Target, a universal stress protein from Algiphilus: MEGYRHILAAVEAQEDDGPRVLHHAWGLAQRFEARLSLVHVVEYLPVDPAGDALLATPLDLTHERREQAQKTLDGWCTDAGITVADTWVTVGSITQEILRARGESGADLIVIGHRSRRGLAALFSSTDDGVLHHACCDVLAMHLD

Starting binder, a 68-residue minibinder: SLEEEAEEALERFMRYARRRGPRIFVTDADDYEALAAALDFPVVEEDGVVEQRFRRGGRELVLTAVRR

This is the structural model for those sequences.
Amino acid sequence: MEGYRHILAAVEAQEDDGPRVLHHAWGLAQRFEARLSLVHVVEYLPVDPAGDALLATPLDLTHERREQAQKTLDGWCTDAGITVADTWVTVGSITQEILRARGESGADLIVIGHRSRRGLAALFSSTDDGVLHHACCDVLAMHLD
Amino acid sequence: SLEEEAEEALERFMRYARRRGPRIFVTDADDYEALAAALDFPVVEEDGVVEQRFRRGGRELVLTAVRR
Repeated sequence: MEGYRHILAAVEAQEDDGPRVLHHAWGLAQRFEARLSLVHVVEYLPVDPAGDALLATPLDLTHERREQAQKTLDGWCTDAGITVADTWVTVGSITQEILRARGESGADLIVIGHRSRRGLAALFSSTDDGVLHHACCDVLAMHLD
Repeated sequence: SLEEEAEEALERFMRYARRRGPRIFVTDADDYEALAAALDFPVVEEDGVVEQRFRRGGRELVLTAVRR
């Protein structure tokens, strides 16, 4: 019957949640014979308008967090023998960057993990910026706990 | 286990192609109820795999969940 061609998984760069979503999405990709791509969003740190010239800027810290997240995701994939088509490690709002990665990848399924009903509801915000209002594909929301 | 059986049922439903737009799948009934409440549509009290439709922002969306 119908299936998916390209799955995009939103993966946290945390030892507990990240691998759980990654492995579940990989299992789906294998069962549907689909490509798997990953997205992880690093949120901006606030800019200090009074900042001291000798400290690292919040933008520099954000780039270091992006690089570390990339290494973490790559390591998990290598260790588990998971083949991904692309990995997006981006900076910005979680919902907007997931939707951007969906558009760039052409994914027809988004897999997202969550731990609470409040977190789940936030992904489907009543605003026009929510995943529900802008998703052009199916979404699987998996409960992590 | 019941959880493994429920996931297999959901995956079978995901393959089945009778849909009218983007679908949202959840893995347990509490998530289904939370989404239904957040989206302001009635909660259906049924067992098994359920499907509801709603309109938001001029779009028709399909919510699908495995209920226990």

The site centers on the target's strand around D138 to H143. The binder's first strand, R23 to T27, pairs with it through backbone hydrogen bonds. On one side, the binder's first helix lies against target Y4, R31, F32 and L109. On the other, binder I24, L35 and L61 meet a hydrophobic patch made of target L120, F124 and L132.

Every structure and binding change here is a computational prediction, and none is an experimental observation. Each variant is built on and compared with the baseline, meaning the best design so far. Replacements always refer to the binder.

## Variant 1: A29F/D31P

Both positions are in the loop after the first strand. A29 has no persistent contact, while D31 hydrogen-bonds to target H114 and H143 and rests against L120. The predicted outcome for binding is a decline.

F29 reaches target M142, but binder T27 loses its contact there, and P31 holds on to nothing. Proline cannot reproduce aspartate's hydrogen bonds, which may cost more than the new ring adds.

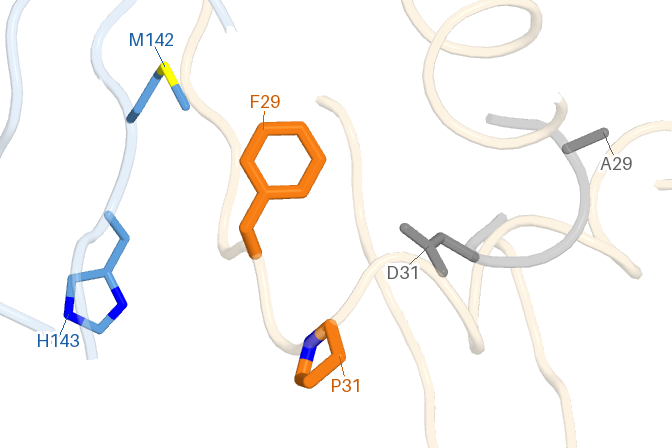
A29F/D31P near target M142 and H143, with the old binder overlaid on the new pose; old side chains are gray, new ones orange and target residues blue. Throughout, dashed lines are the polar contacts of just the one model drawn; the text follows the consensus of the predictions, so the two can differ.

## Variant 2: R15Q/R23H/D30P/D31K

Helix residue R15 touches target E2, R31 and F32. Strand residue R23 bonds to target Y4 and V139 and forms a salt bridge with D138. D30 grazes target R117, and D31 bonds to the two histidines. Predicted binding moves sharply downward.

No reliable pose emerges. Losing the salt bridge and D31's hydrogen bonds is a plausible cause, though the four replacements cannot be separated.

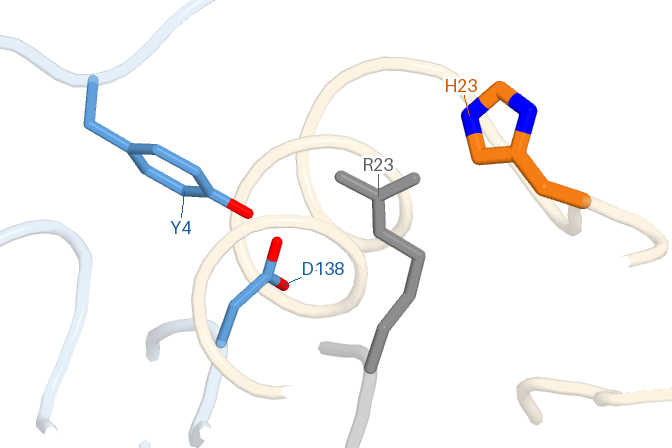
R23H overlaid on the earlier pose, with target Y4 and D138.

## Variant 3: T27I/A29F

T27 sits against target M142 and hydrogen-bonds to the backbone of H143, while A29 is free. Modelled binding holds, and the baseline stays.

I27 contacts target L140 and makes backbone bonds with A141 and H143, and F29 lies against H24 and M142. Binder M14 and F25 each lose a contact, so gains and losses may cancel.

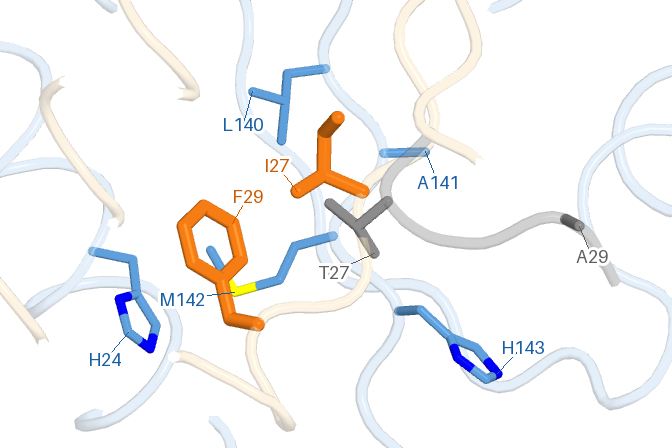
T27I/A29F with target H24 and L140 to H143.

## Variant 4: F25R/D31E/L35D/L39P

F25 pairs with target V139 and A141 and lies against D138 and L140. D31 bonds to the histidines. In the second helix, L35 covers target L120 and F124, and L39 brushes F124. Computed binding is judged far worse than the baseline's.

The complex cannot be placed with confidence. Charges replace two hydrophobic contacts and a proline enters a helix, any of which could be damaging.

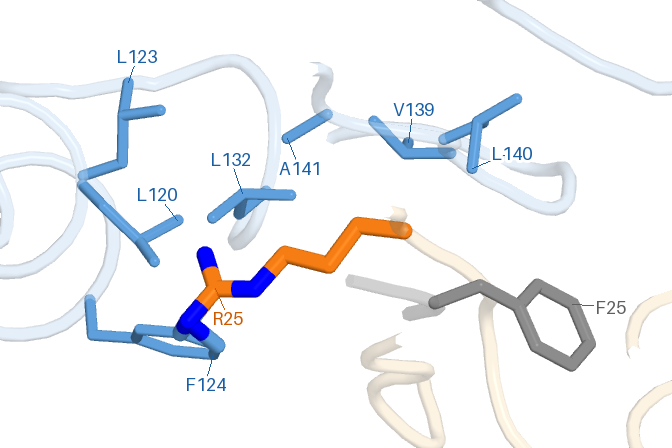
F25R with target L120, F124, L132 and V139 to A141.

## Variant 5: T27I/T64R

T27 touches target M142 and H143, whereas T64, on the fourth strand, has no lasting contact. Scoring suggests much better binding, and this becomes the baseline.

I27 lies against both target L140 and M142 and makes backbone bonds with A141 and H143. Elsewhere, binder R18 gains a bond to the backbone of target G3, and V26 reaches L120. Isoleucine suits both a strand and these nonpolar neighbors. Still, T27I brought no net gain alongside A29F, so R64 may help indirectly despite staying off the target.

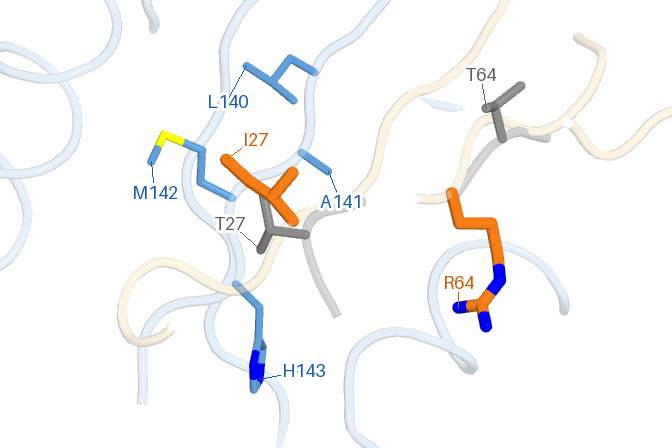
T27I/T64R with target L140 to H143.

## Variant 6: L10Q/R18Q/F25W/R68Y

On the first helix, L10 touches target L28, and R18 contacts E2, G3 and Y4 while forming a salt bridge with D138. F25 rests on target L140, and the terminal R68 bonds to the backbone of A135 and C137. The predicted outcome is a steep decline.

There is no dependable pose to inspect. Two bonding arginines are gone, a hydrophobic contact turns polar, and tryptophan may crowd the paired strands.

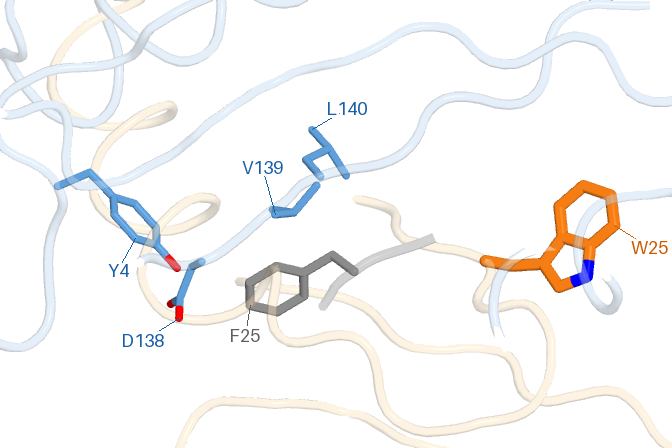
F25W overlaid on the earlier pose, with target Y4 and D138 to L140.

## Variant 7: M14Y/R18H/F25I/I27M

M14 nestles among target Y4, L28, F32 and L109, and R18 bridges to D138. F25 and I27 pair with the target strand and share L140. The direction of predicted binding is strongly downward.

No convincing complex forms in the model. Three replacements stay largely hydrophobic, so shape may matter here, but losing R18's salt bridge could also explain the result.

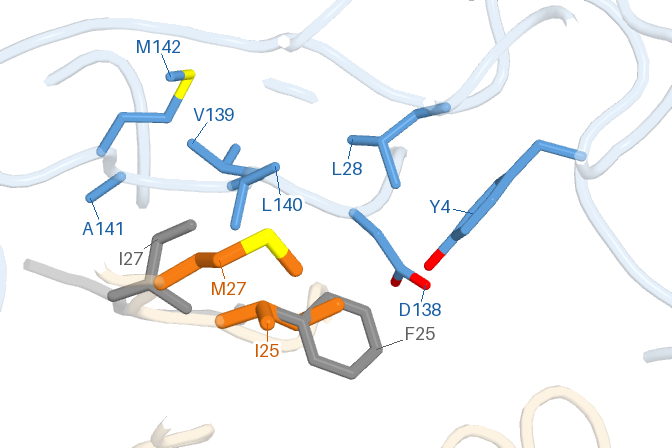
F25I/I27M with target Y4, L28 and D138 to M142.

## Variant 8: L10I/E11Y

L10 touches target L28. E11 lies against target R31 and F32 and forms a salt bridge with R31. Binding is expected to hold, so neither replacement is kept.

I10 and Y11 retain the same neighbors. Binder E8 now forms a salt bridge with target R31, which may make up for the missing glutamate.

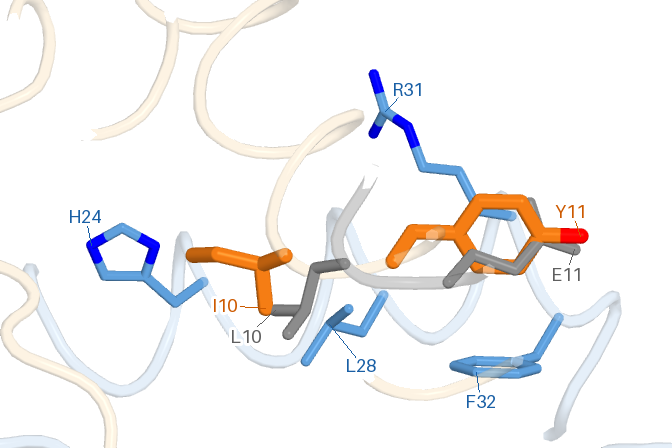
L10I/E11Y with target H24, L28, R31 and F32.

## Variant 9: I27T/D30E/A38S/V66R

I27 covers target L140 and M142. D30 forms a salt bridge with target R20 but sits near the like-charged D145. A38 has no regular contact, and V66, on the fourth strand, touches target F124. Modelled binding is rated far worse.

The pose is too uncertain to read. Threonine gives a complex in the starting design, so reverting I27 seems an incomplete explanation. A charge against target F124 is another suspect.

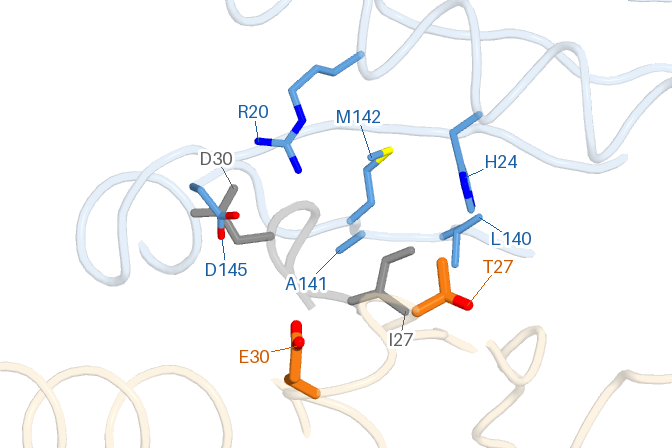
I27T/D30E with target R20, H24, L140, M142 and D145.

## Variant 10: R18S/Y32H

R18 links the target's N-terminal loop to D138, and Y32, in the second helix, rests on target H24. Scoring suggests much poorer binding.

No trustworthy pose is found. Serine has neither arginine's reach nor its charge. All three variants replacing R18 lose the pose, which points toward that residue, although none changes it alone.

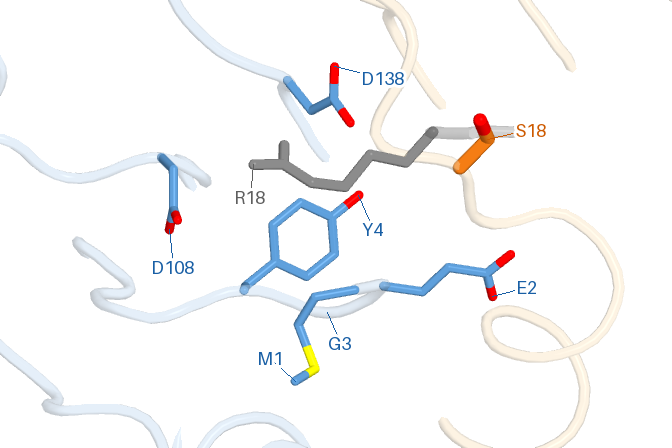
R18S with target M1 to Y4, D108 and D138.

## Variant 11: A29F/D31P/V43I/R55E

In this baseline, A29 makes a backbone bond with target H143. D31, loop residue V43 and third-strand residue R55 have no stable contacts. The predicted outcome is an improvement, and all four replacements carry forward.

F29 only skims target H143, the other three stay off the target, and binder Y32 gains M142. These contacts do little to explain the gain. Unlike in variant 1, D31 has no bonds to the target left to lose, which may make proline affordable.

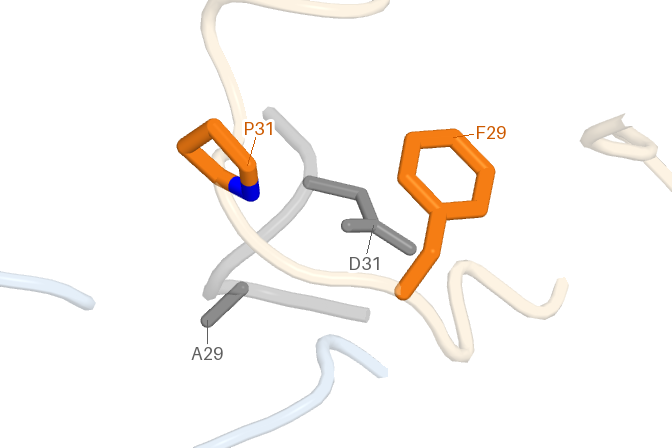
A29F/D31P with the old binder overlaid on the new pose and no target residue close enough to draw.

## Variant 12: L10Q/D28N/Y32W/R64A

L10 touches target L28, loop residue D28 grazes H143, and Y32 lies against H24 and M142. R64 has no regular partner on the target. Computed binding heads steeply downward.

The model settles on no clear pose. Both variants containing L10Q end this way while the one with L10I holds, hinting that target L28 needs a nonpolar partner. The bulkier W32 or the loss of R64 could also contribute.

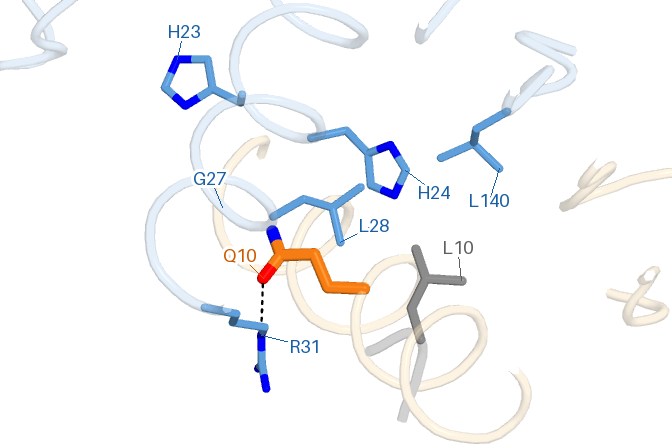
L10Q with target H23, H24, G27, L28, R31 and L140.

## Variant 13: E8A/R23H/V26F/D28G

E8 touches target R31, R23 makes backbone bonds involving D138 and V139, V26 contacts F124, and D28 skims H143. Predicted binding worsens greatly.

Again the placement is unreliable. R23H also appears in variant 2, but histidine can still make backbone bonds, so its role is unclear. Phenylalanine may be too large at 26, and glycine may loosen the loop.

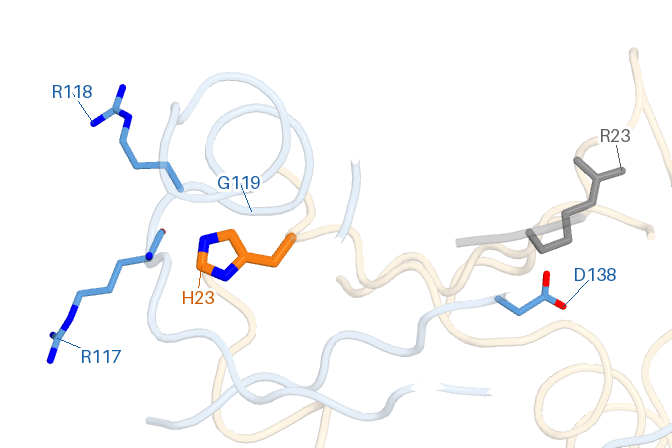
R23H overlaid on the earlier pose, with target R117 to G119 and D138.

## Variant 14: R15D/V26T

R15 hydrogen-bonds to the backbone of target E2 and lies against F32, while V26 touches F124. Modelled binding is judged worse than the baseline's.

D15 hardly reaches target F32, T26 only brushes A141, and binder R18 loses its salt bridge with D138. A short acidic side chain probably fits poorly near target E2 and F32, as does a hydroxyl beside the hydrophobic patch.

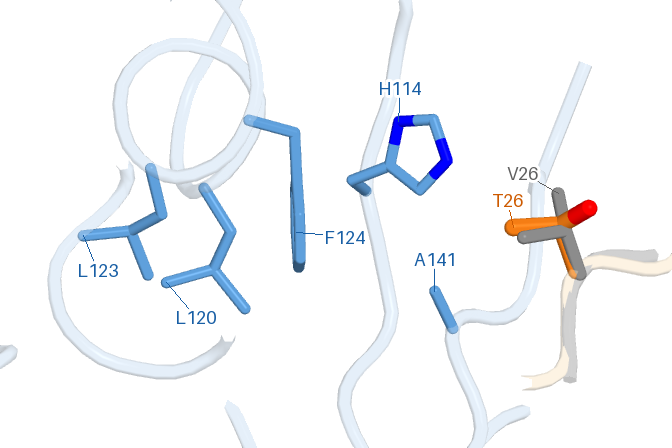
V26T with target H114, L120, L123, F124 and A141.

## Variant 15: R15M/Y32Q

R15 contacts target E2 and F32, and Y32 contacts H24 and M142. Scoring suggests unchanged binding, so the baseline stands.

M15 lies against target E2, G3 and F32, while Q32 keeps H24 and hydrogen-bonds to H23. Taken with variant 14, this suggests that length and nonpolar surface matter more at 15 than positive charge.

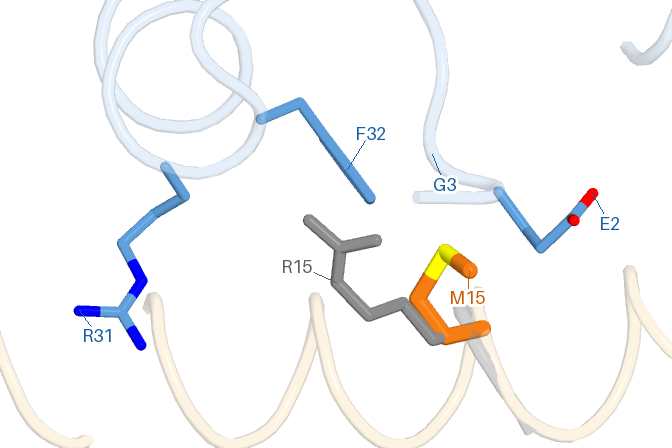
R15M with target E2, G3, R31 and F32.

## Variant 16: E11R/I27L

E11 touches target R31 and F32, with a salt bridge to R31. I27 rests on target L140 and pairs with A141 and H143. The predicted outcome is no real change, and neither is adopted.

R11 keeps both neighbors, and binder E7 and E8 take over the salt bridging, perhaps offsetting the charge reversal. L27 preserves the strand contacts and adds a backbone bond with target H114.

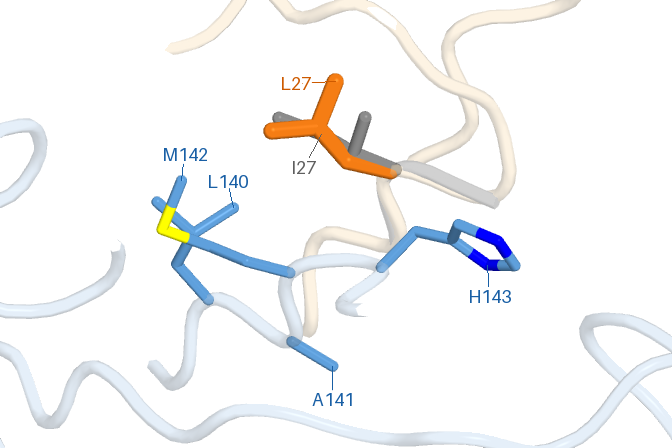
I27L with target L140 to H143.

## Variant 17: E11W/E51V

E11 again starts against target R31 and F32, while E51, on the third strand, has no steady partner on the target. Predicted binding moves upward, making this the baseline.

W11 lies against the same two residues, and V51 stays off the target. New salt bridges join binder E7, R15 and R18 to target R31, E2 and D108, respectively. Tryptophan's broad ring may cover the arginine and phenylalanine better than tyrosine does, though an indirect effect of E51V cannot be excluded.

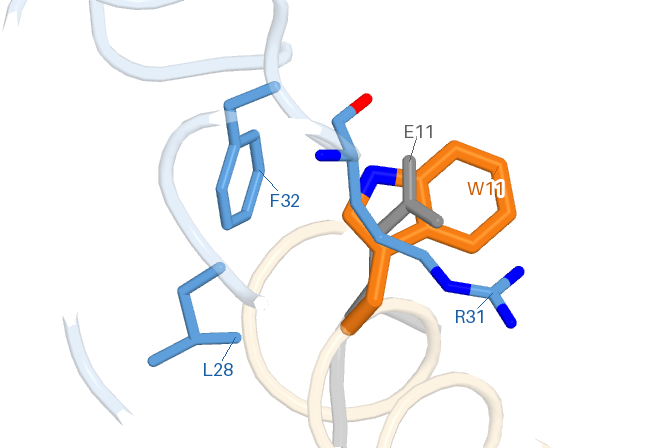
E11W with target L28, R31 and F32.

## The resulting design and the target's preferences

The best design overall is variant 17, which carries E11W/T27I/A29F/D31P/V43I/E51V/R55E/T64R. Its interface is modelled with confidence, and it is predicted to bind far better than the starting binder.

Final sequence: SLEEEAEEALWRFMRYARRRGPRIFVIDFDPYEALAAALDFPIVEEDGVVVQRFERGGRELVLRAVRR

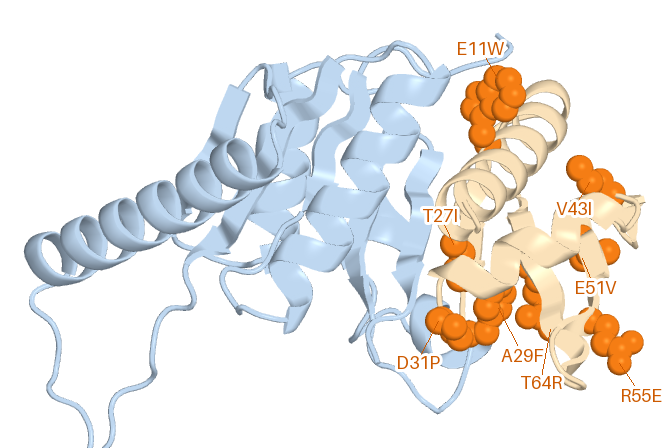
The final complex, with the target pale blue, the binder pale orange and side chains that differ from the start as orange spheres.

The predictions favor a binder strand paired with target V139, A141 and H143 and carrying hydrophobic side chains on both faces. F25 and isoleucine or leucine at 27 cover target L140, while I24 and V26 meet the patch of L120, F124 and L132.

On the first helix, they favor leucine or isoleucine at 10 against target L28, and M14 in the hydrophobic cluster beside it. Position 11 accepts varied side chains, with tryptophan in the best design and a nearby glutamate pairing with target R31. Position 15 suits a long side chain such as arginine or methionine. Arginines at 18, 23 and 68 surround target D138, and the case for keeping R18 is the strongest.

The changes to avoid appear to be polar or charged residues at hydrophobic contacts, an acid at 15, and proline in the second helix or in place of a loop residue that is bonding to the target. Because every variant combines replacements, these preferences remain inferences.